A minibinder against a DUF503 domain-containing protein

The target was a DUF503 domain-containing protein from Planctomycetota: MVIGVLQVELVVDGSTSLKDKRRVVKSLKDRLHREHQVSVAEVGMQDSMTTAVLGIVMAASDVKYAQGAMDKLVDKIMAGRGYYVQDHNLELLTGQ

The starting binder had 63 residues: PTIEELARAMVKEQLALLGISDPAIIDLVVRAVAEPFEDFVGNRPLRRALGGRPTPTRIRELQ

This is the structural model for those sequences.
Amino acid sequence: MVIGVLQVELVVDGSTSLKDKRRVVKSLKDRLHREHQVSVAEVGMQDSMTTAVLGIVMAASDVKYAQGAMDKLVDKIMAGRGYYVQDHNLELLTGQ
Amino acid sequence: PTIEELARAMVKEQLALLGISDPAIIDLVVRAVAEPFEDFVGNRPLRRALGGRPTPTRIRELQ
């Protein structure tokens, strides 16, 4: 079994309120759920009006597939509009 | 809901796809996704020098 774990630090363009940030973050979360087999939650910087940390988890059966799928996911997030990615961290957790 | 509760819910959702409900495995994955990562923060100057390229993917075996 393989679990892909991705943390992404997003900075939302032109956000002046928590409501502005949450709208952009929700749009991204909904898109990721639609286009990928992932679960997404905000896991940090909840009180920031501009910055969010998303946690993203993907279950897979194969390391090579998981790495390829997670790399594409990162590329998709990096290409999004309305925010920029300040940092991200990707780990693959393997086991029996 | 707390950060941990949200992280746990999403981890459970994904692990269920593999038929996994072991609390110890769930806890390990929750920590991986929700905990602050020292290397993540400490690598920011290096990321800027490399034009924003991501750090290499770590592969870890769950025990």

The site lay mainly on the target's strands. The binder's two helices covered a surface running from target Ser39, across Val57 and Val5, to the acidic Glu9 and Asp87, while a short binder strand paired with target Leu90 to Thr94. All structures and changes in binding described here were computed rather than measured. Each mutant carried swaps in the binder and was compared with the parent, the best design up to that point.

The first mutant changed phenylalanine 37 to histidine in the second helix and proline 54 to arginine in the following loop. The phenylalanine had grazed target Gln7 and Asn89, and the proline target His88. This mutant outperformed the starting design in silico and became the parent. His37 hydrogen-bonded to target Asn89, Arg54 formed salt bridges with target Asp71 and Asp75, and binder Thr55 gained hydrogen bonds to target His88. The added polar pairing probably helped, though neither swap was tested alone.

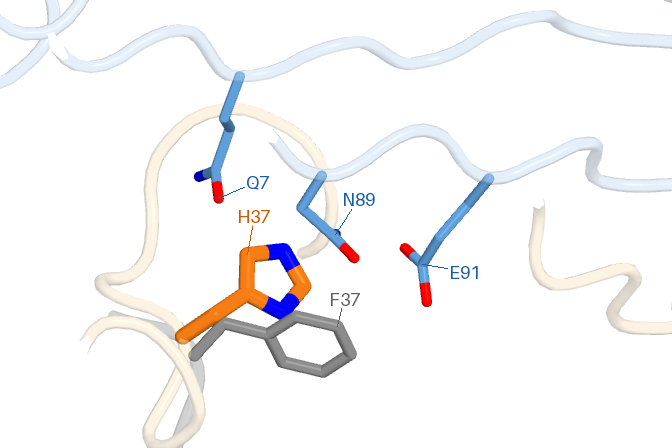
Phenylalanine 37 to histidine, with the old side chain in gray, the new in orange, and target Gln7, Asn89 and Glu91 in blue. Dashes in these pictures mark polar contacts in a single prediction; some don't hold up in repeat predictions, and the text doesn't count them.

Alanine 32 to valine, histidine 37 to phenylalanine and leucine 46 to arginine came next, all in the second helix. The alanine had rested on target Val5 and the histidine on Asn89, while the leucine had no regular partner. In silico, the mutant underperformed the parent. Phe37 lay against target Gln7, Glu9, Asp87 and His88, and binder Phe40 lost Gln7, Asp87 and His88, suggesting that the rings competed for one surface. Binder Glu35 also came near the like-charged target Glu91.

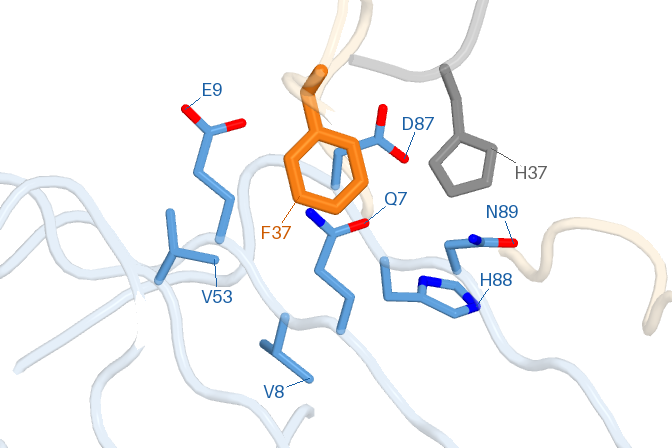
Histidine 37 to phenylalanine near target Gln7, Glu9, Asp87 and His88, with the parent laid onto the new pose.

Leucine 6 to methionine, in the first helix, was paired with valine 33 to histidine, in the second. The leucine had brushed target Ala41 and Glu42, and the valine had sat on target Val5, Gly55 and Val57. The pair underperformed by a wide margin in silico. No reliable pose emerged, but a bulky polar ring plausibly fitted that nonpolar patch poorly.

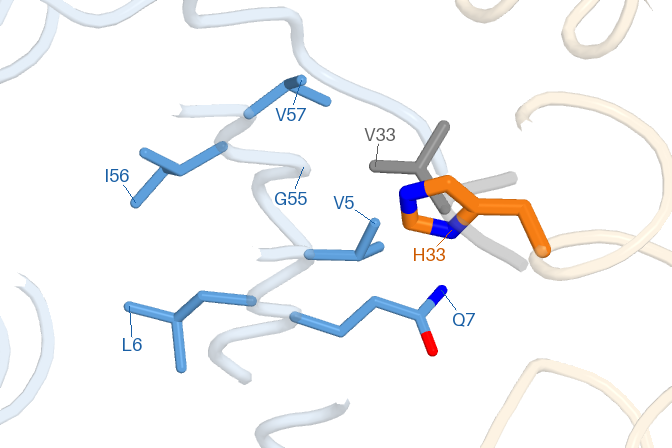
Valine 33 to histidine beside target Val5, Gly55 and Val57.

Another mutant combined leucine 6 to arginine, glutamate 35 to aspartate and threonine 57 to serine. The leucine had lain near target Ala41, the glutamate's backbone had bonded to target Gln7, and the loop threonine had met target Gln67, Leu90 and Leu92. It greatly underperformed in silico and could not be placed with confidence. A new charge near nonpolar surface, or the loss of threonine's methyl group, may have contributed.

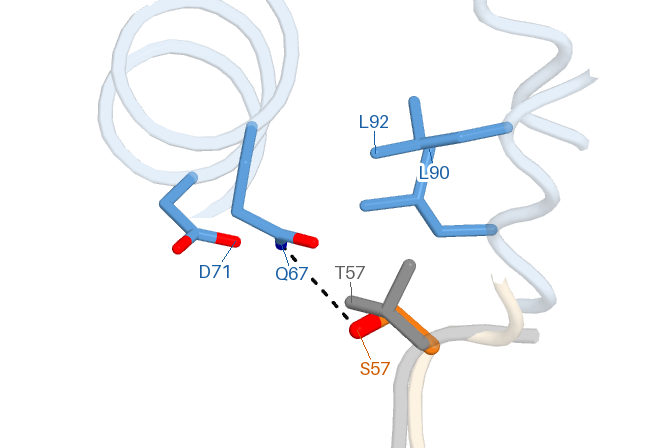
Threonine 57 to serine beside target Gln67, Leu90 and Leu92.

Valine 33 to serine was tried with arginine 48 to lysine and isoleucine 59 to phenylalanine. The valine had covered the target's Val5 patch, the arginine had skimmed target Tyr84 and Gln86, and the isoleucine, in the strand, had touched target Leu92. The result was a large underperformance in silico, with an uncertain pose. Serine would offer less nonpolar surface than valine, although the other swaps could also have mattered.

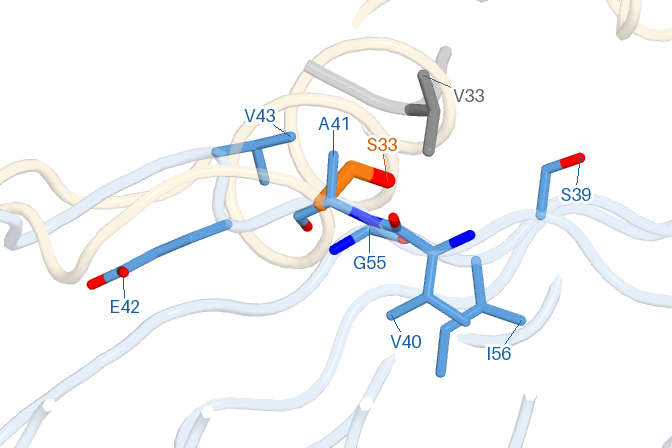
Valine 33 to serine, laid onto the parent's pose, with target Ala41, Val43 and Gly55.

Methionine 10 to valine, alanine 32 to glutamine and phenylalanine 40 to isoleucine involved both helices. The methionine had spanned target Ser39 to Ala41, Gly55 and Val57, the alanine had touched Val5, and the phenylalanine had covered target Gln7, Glu9 and Asp87 to Asn89. Together they underperformed severely in silico, leaving no dependable structure. Valine and isoleucine, short and branched near the backbone, perhaps lacked the reach of the residues they replaced.

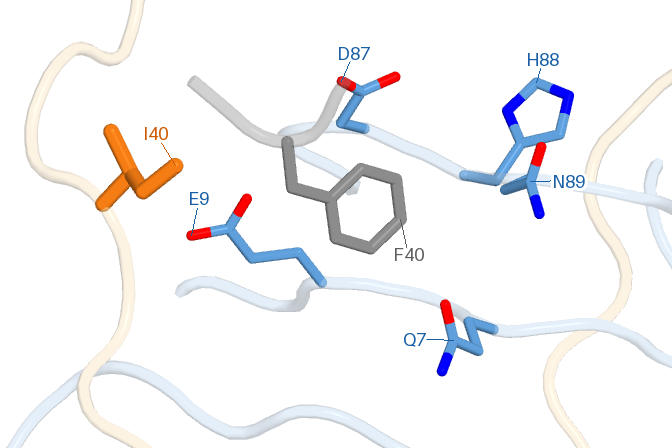
Phenylalanine 40 to isoleucine, laid onto the parent's pose, with target Gln7, Glu9 and Asp87 to Asn89.

Valine 33 to leucine, over target Val5, Gly55 and Val57, was joined by arginine 44 to isoleucine, at a helix position with no lasting contact in this parent. The mutant heavily underperformed in silico, and its pose was unresolved. Histidine, serine and leucine at position 33 had now all accompanied large losses, hinting that size and shape mattered as well as hydrophobicity, though none had been tried alone.

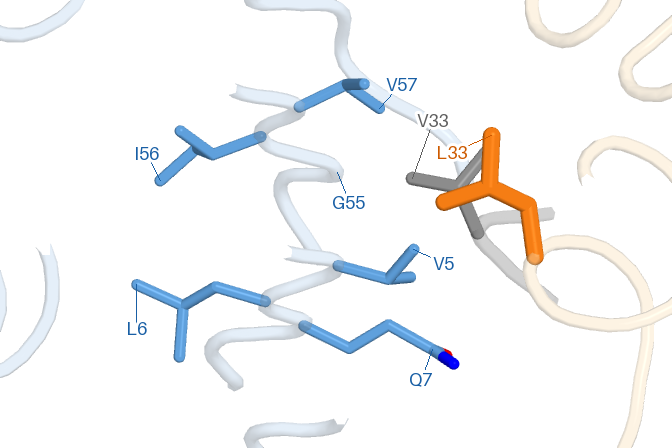
Valine 33 to leucine beside target Val5, Gly55 and Val57.

The next swaps were arginine 47 to leucine, in the second helix, and glutamate 61 to aspartate, in the strand. The arginine had formed a salt bridge with target Asp87, whereas the glutamate had scarcely reached target Thr94. Mutant and parent performed about equally in silico, and the parent was kept. Leu47 still leaned on Asp87, so the bridge seemed dispensable here, perhaps because packing replaced it.

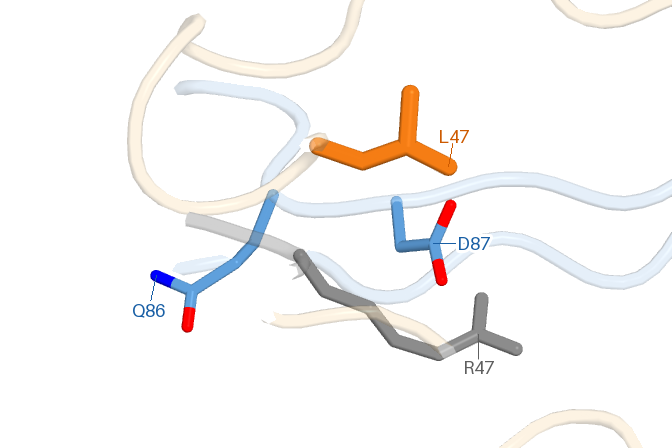
Arginine 47 to leucine near target Gln86 and Asp87, with the parent laid onto the new pose.

Leucine 15 to glutamine, phenylalanine 40 to alanine and arginine 58 to glutamine followed. The leucine had touched target Ile3, the ring had lain between target Gln7 and Asn89, and the arginine had paired through its backbone with target Leu90 and Leu92. In silico this mutant underperformed by far, with no trustworthy pose. Because glutamine can preserve backbone pairing, lost nonpolar packing at positions 15 and 40 seemed the likelier cause.

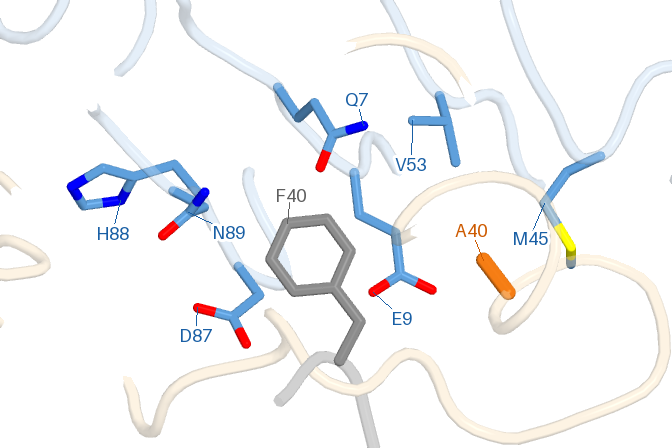
Phenylalanine 40 to alanine, laid onto the parent's pose, with target Gln7, Val53 and Asn89.

Glutamate 13 to serine came with alanine 32 to serine and arginine 60 to asparagine. The glutamate had hydrogen-bonded to target Ser39, the alanine had met target Val5, and the arginine had lain along target Leu93 while its backbone paired with Leu92 and Thr94. The combination markedly underperformed in silico. Its placement was unreliable, but the shorter side chains may have fallen short of their partners, and asparagine generally suits strands poorly.

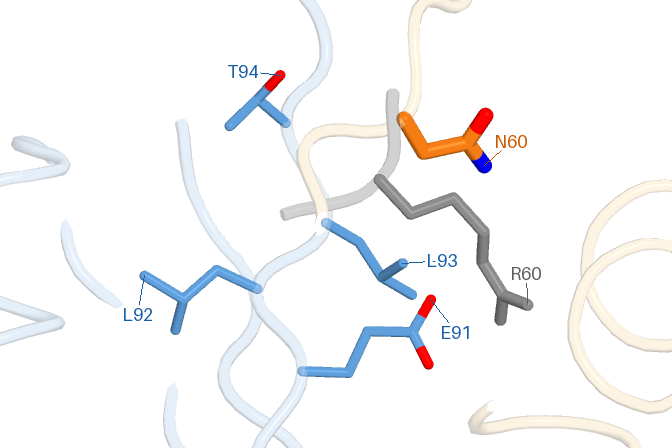
Arginine 60 to asparagine beside target Glu91 to Thr94.

A further mutant carried glutamate 35 to proline, arginine 48 to asparagine and glycine 52 to alanine. The glutamate and the loop glycine had made backbone hydrogen bonds to target Gln7 and Val85, respectively, and the arginine had grazed target Tyr84 and Gln86. It roughly matched the parent in silico and was not carried forward. Those bonds disappeared while binder Arg60 gained one to target Thr94, so the lost contacts were apparently minor or compensated.

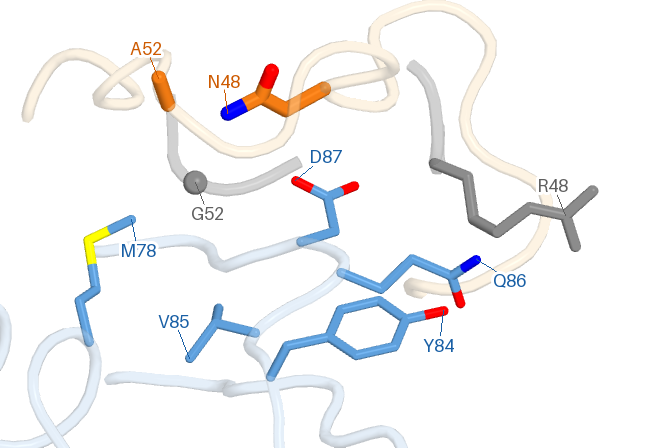
Glycine 52 to alanine and arginine 48 to asparagine near target Tyr84, Val85 and Gln86.

Methionine 10 to tryptophan, leucine 18 to glutamine and phenylalanine 40 to valine altered residues that had rested around target Ala41, Ala59 and Asn89, respectively. A steep underperformance followed in silico, without a credible pose. Tryptophan may have been too bulky where flexible methionine fitted, and valine too small to stand in for a ring.

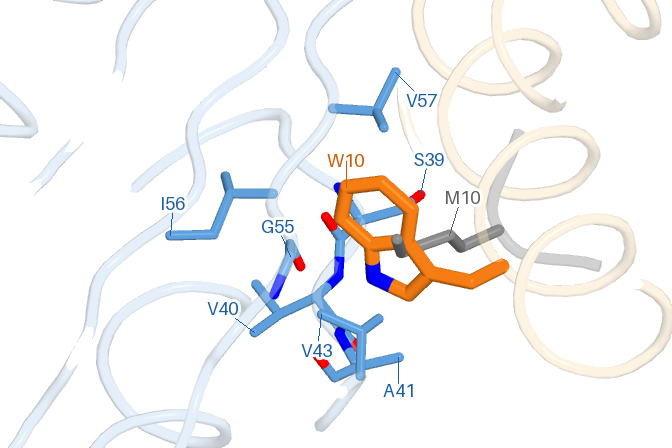
Methionine 10 to tryptophan, laid onto the parent's pose, with target Ser39, Ala41 and Val57.

Valine 11 to glutamate, arginine 54 to asparagine and glutamate 61 to arginine were made together. Arg54 had bridged to target Asp71 and Asp75, while the valine and glutamate had only brushed target Val57 and Thr94. The mutant strongly underperformed in silico. Neither Glu11 nor Asn54 held a contact, and binder Ile3 lost target Val43 and Gln46. The missing salt bridges and a disturbed first helix were both plausible causes.

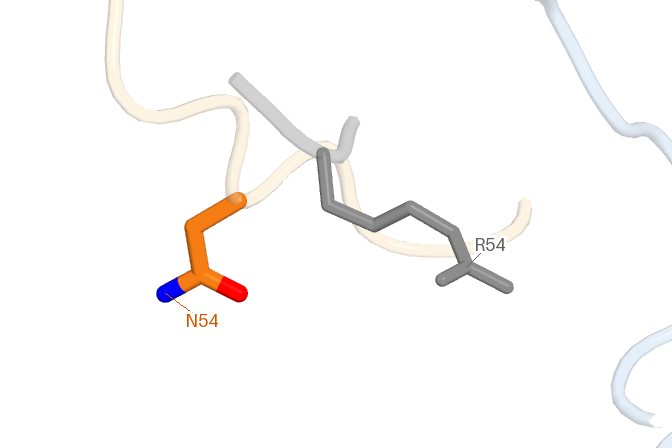
Arginine 54 to asparagine, with the parent laid onto the new pose and no target residue close enough to draw.

Arginine 44 to leucine and arginine 54 to leucine then replaced one side chain with no steady partner and another that had paired with target Asp71 and Asp75. In silico, these swaps underperformed greatly. The binder shifted, with Leu44 on target Gln7, Leu54 just reaching target Leu93, and binder Thr55 losing its bonds to target His88. Both replacements of Arg54 were consistent with its charge anchoring this parent's loop.

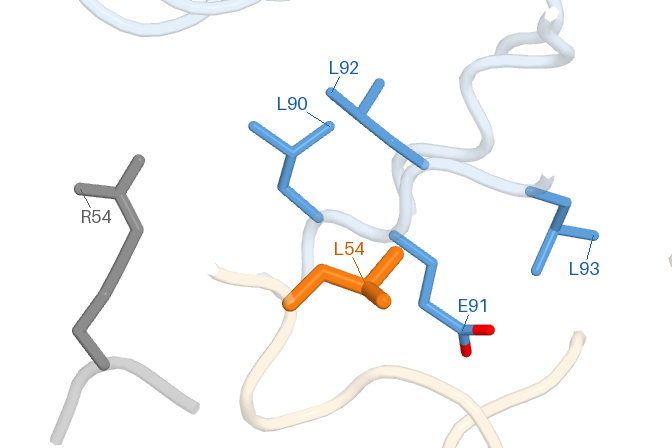
Arginine 54 to leucine near target Leu90 to Leu93, with the parent laid onto the new pose.

Alanine 32 to valine and histidine 37 to phenylalanine returned, now with proline 36 to isoleucine. The alanine had touched target Val5, the histidine had bonded to target Asn89, and the proline had no stable contact. This mutant outperformed the parent by a wide margin in silico and replaced it. In a shifted pose, Val32 met target Leu93, Ile36 lay on target Val5 and Glu91, and Phe37 settled among target Val5, Gln7, Val43, Gly55 and Val57. Replacing a proline within the helix may have let the ring reach this nonpolar patch. The earlier mutant with Val32 and Phe37 had also carried Arg46, however, so Ile36 could not take sole credit.

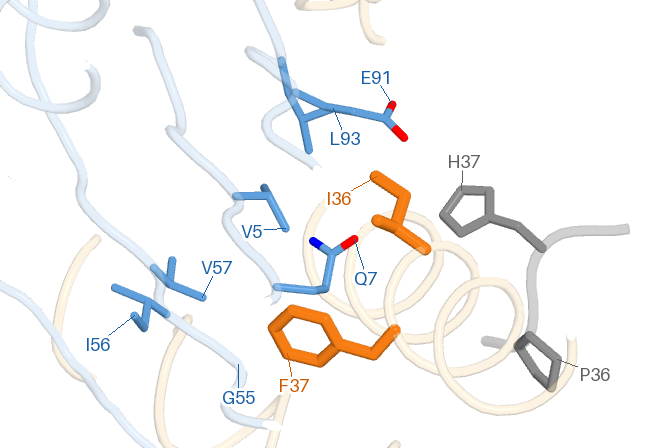
Histidine 37 to phenylalanine and proline 36 to isoleucine near target Val5, Val57 and Glu91, with the previous parent laid onto the new pose.

On the new parent, leucine 17 to proline was combined with phenylalanine 40 to methionine. The leucine had skimmed target Gln37, and the ring had covered target Gln7, Glu9, Val53 and Asp87 to Asn89. The pair underperformed sharply in silico. Neither new residue kept a contact, and packing on target Met1 and Ala60 was lost. Proline probably distorted the first helix, while methionine may have lacked the ring's breadth.

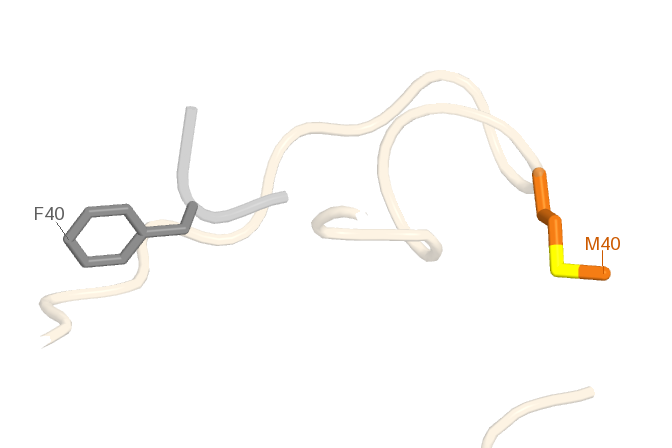
Phenylalanine 40 to methionine, with the parent laid onto the new pose and no target residue close enough to draw.

Phenylalanine 40 to tyrosine altered the same ring over target Gln7 and Asp87, alongside glutamate 61 to serine, at a position grazing target Thr94. Performance in silico was about level, and the parent stayed. Tyr40 kept much of the packing and hydrogen-bonded to target Asp87, and Ser61 bonded to the backbone of target Gln96. The added bonds brought no evident gain, perhaps because they merely replaced bonds to water.

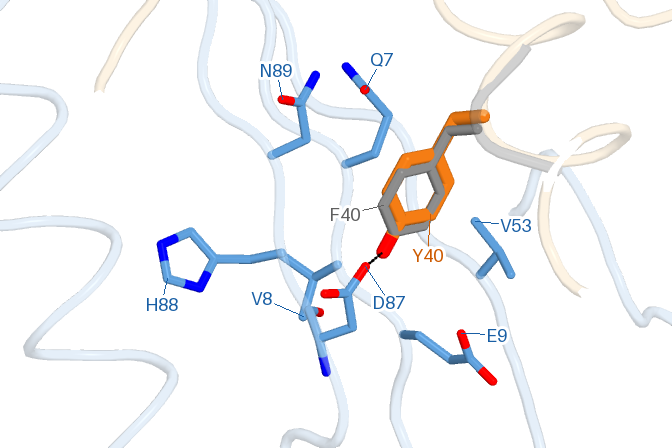
Phenylalanine 40 to tyrosine beside target Gln7, Val53, Asp87 and Asn89.

Phenylalanine 40 to leucine was paired with arginine 47 to glycine. The ring had spanned target Gln7, Val53 and Asn89, and the arginine had formed salt bridges with target Glu9 and Asp87. This mutant far underperformed the parent in silico and had no well-defined pose. Loss of the ring, loss of the charge and glycine's tendency to loosen helices could each have contributed.

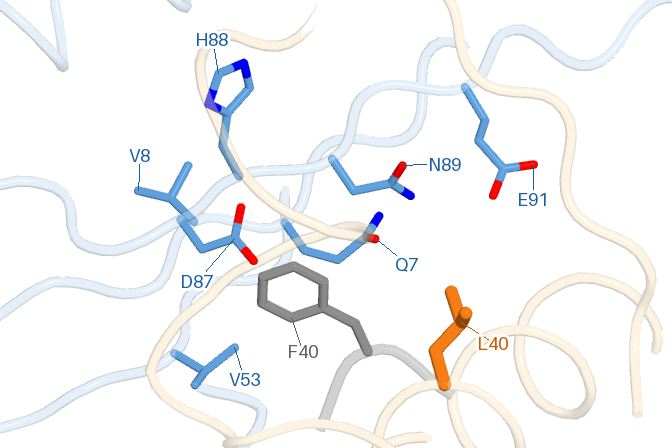
Phenylalanine 40 to leucine, laid onto the parent's pose, with target Gln7, Val53 and Asn89.

The best design overall differed from the start by alanine 32 to valine, proline 36 to isoleucine and proline 54 to arginine, with position 37 restored to phenylalanine. It far outperformed the starting binder in silico, and its interface was predicted with confidence.

Its sequence was: PTIEELARAMVKEQLALLGISDPAIIDLVVRVVAEIFEDFVGNRPLRRALGGRRTPTRIRELQ

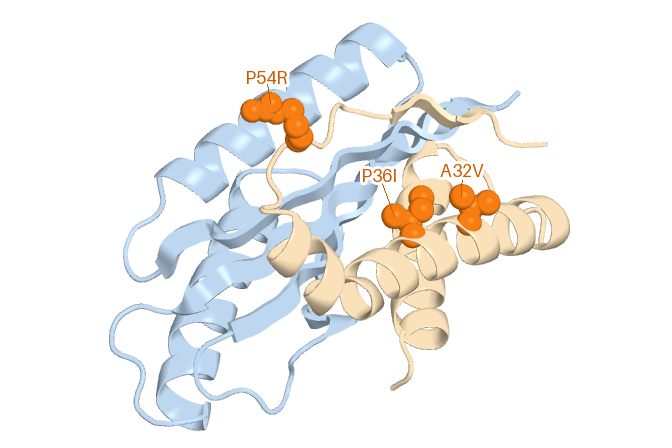
The final complex, with the target in pale blue, the binder in pale orange and side chains that differ from the start as orange spheres.

Against this target, the predictions favored a nonpolar helix face, made of binder Val32, Val33, Ile36 and Phe37, over target Val5, Val57 and Leu93. They also favored phenylalanine or tyrosine at binder position 40, since every mutant without a ring there fared much worse, though each carried other swaps. The first helix supplied flexible Met10 over target Ala41, and polar Glu13 and Gln14 for target Ser39. Binder arginines 44, 47 and 48 met the acidic patch of target Glu9 and Asp87, while the backbone of binder residues 58, 60 and 62 paired with target Leu90 to Thr94. Arginine was favored at binder position 54 in the earlier pose, although its salt bridges were absent from the final interface. With the caution that swaps were never tested singly, the predictions argued against proline at helix positions 17 and 36, polar residues at the nonpolar contacts, and changes of size at positions 10 and 33.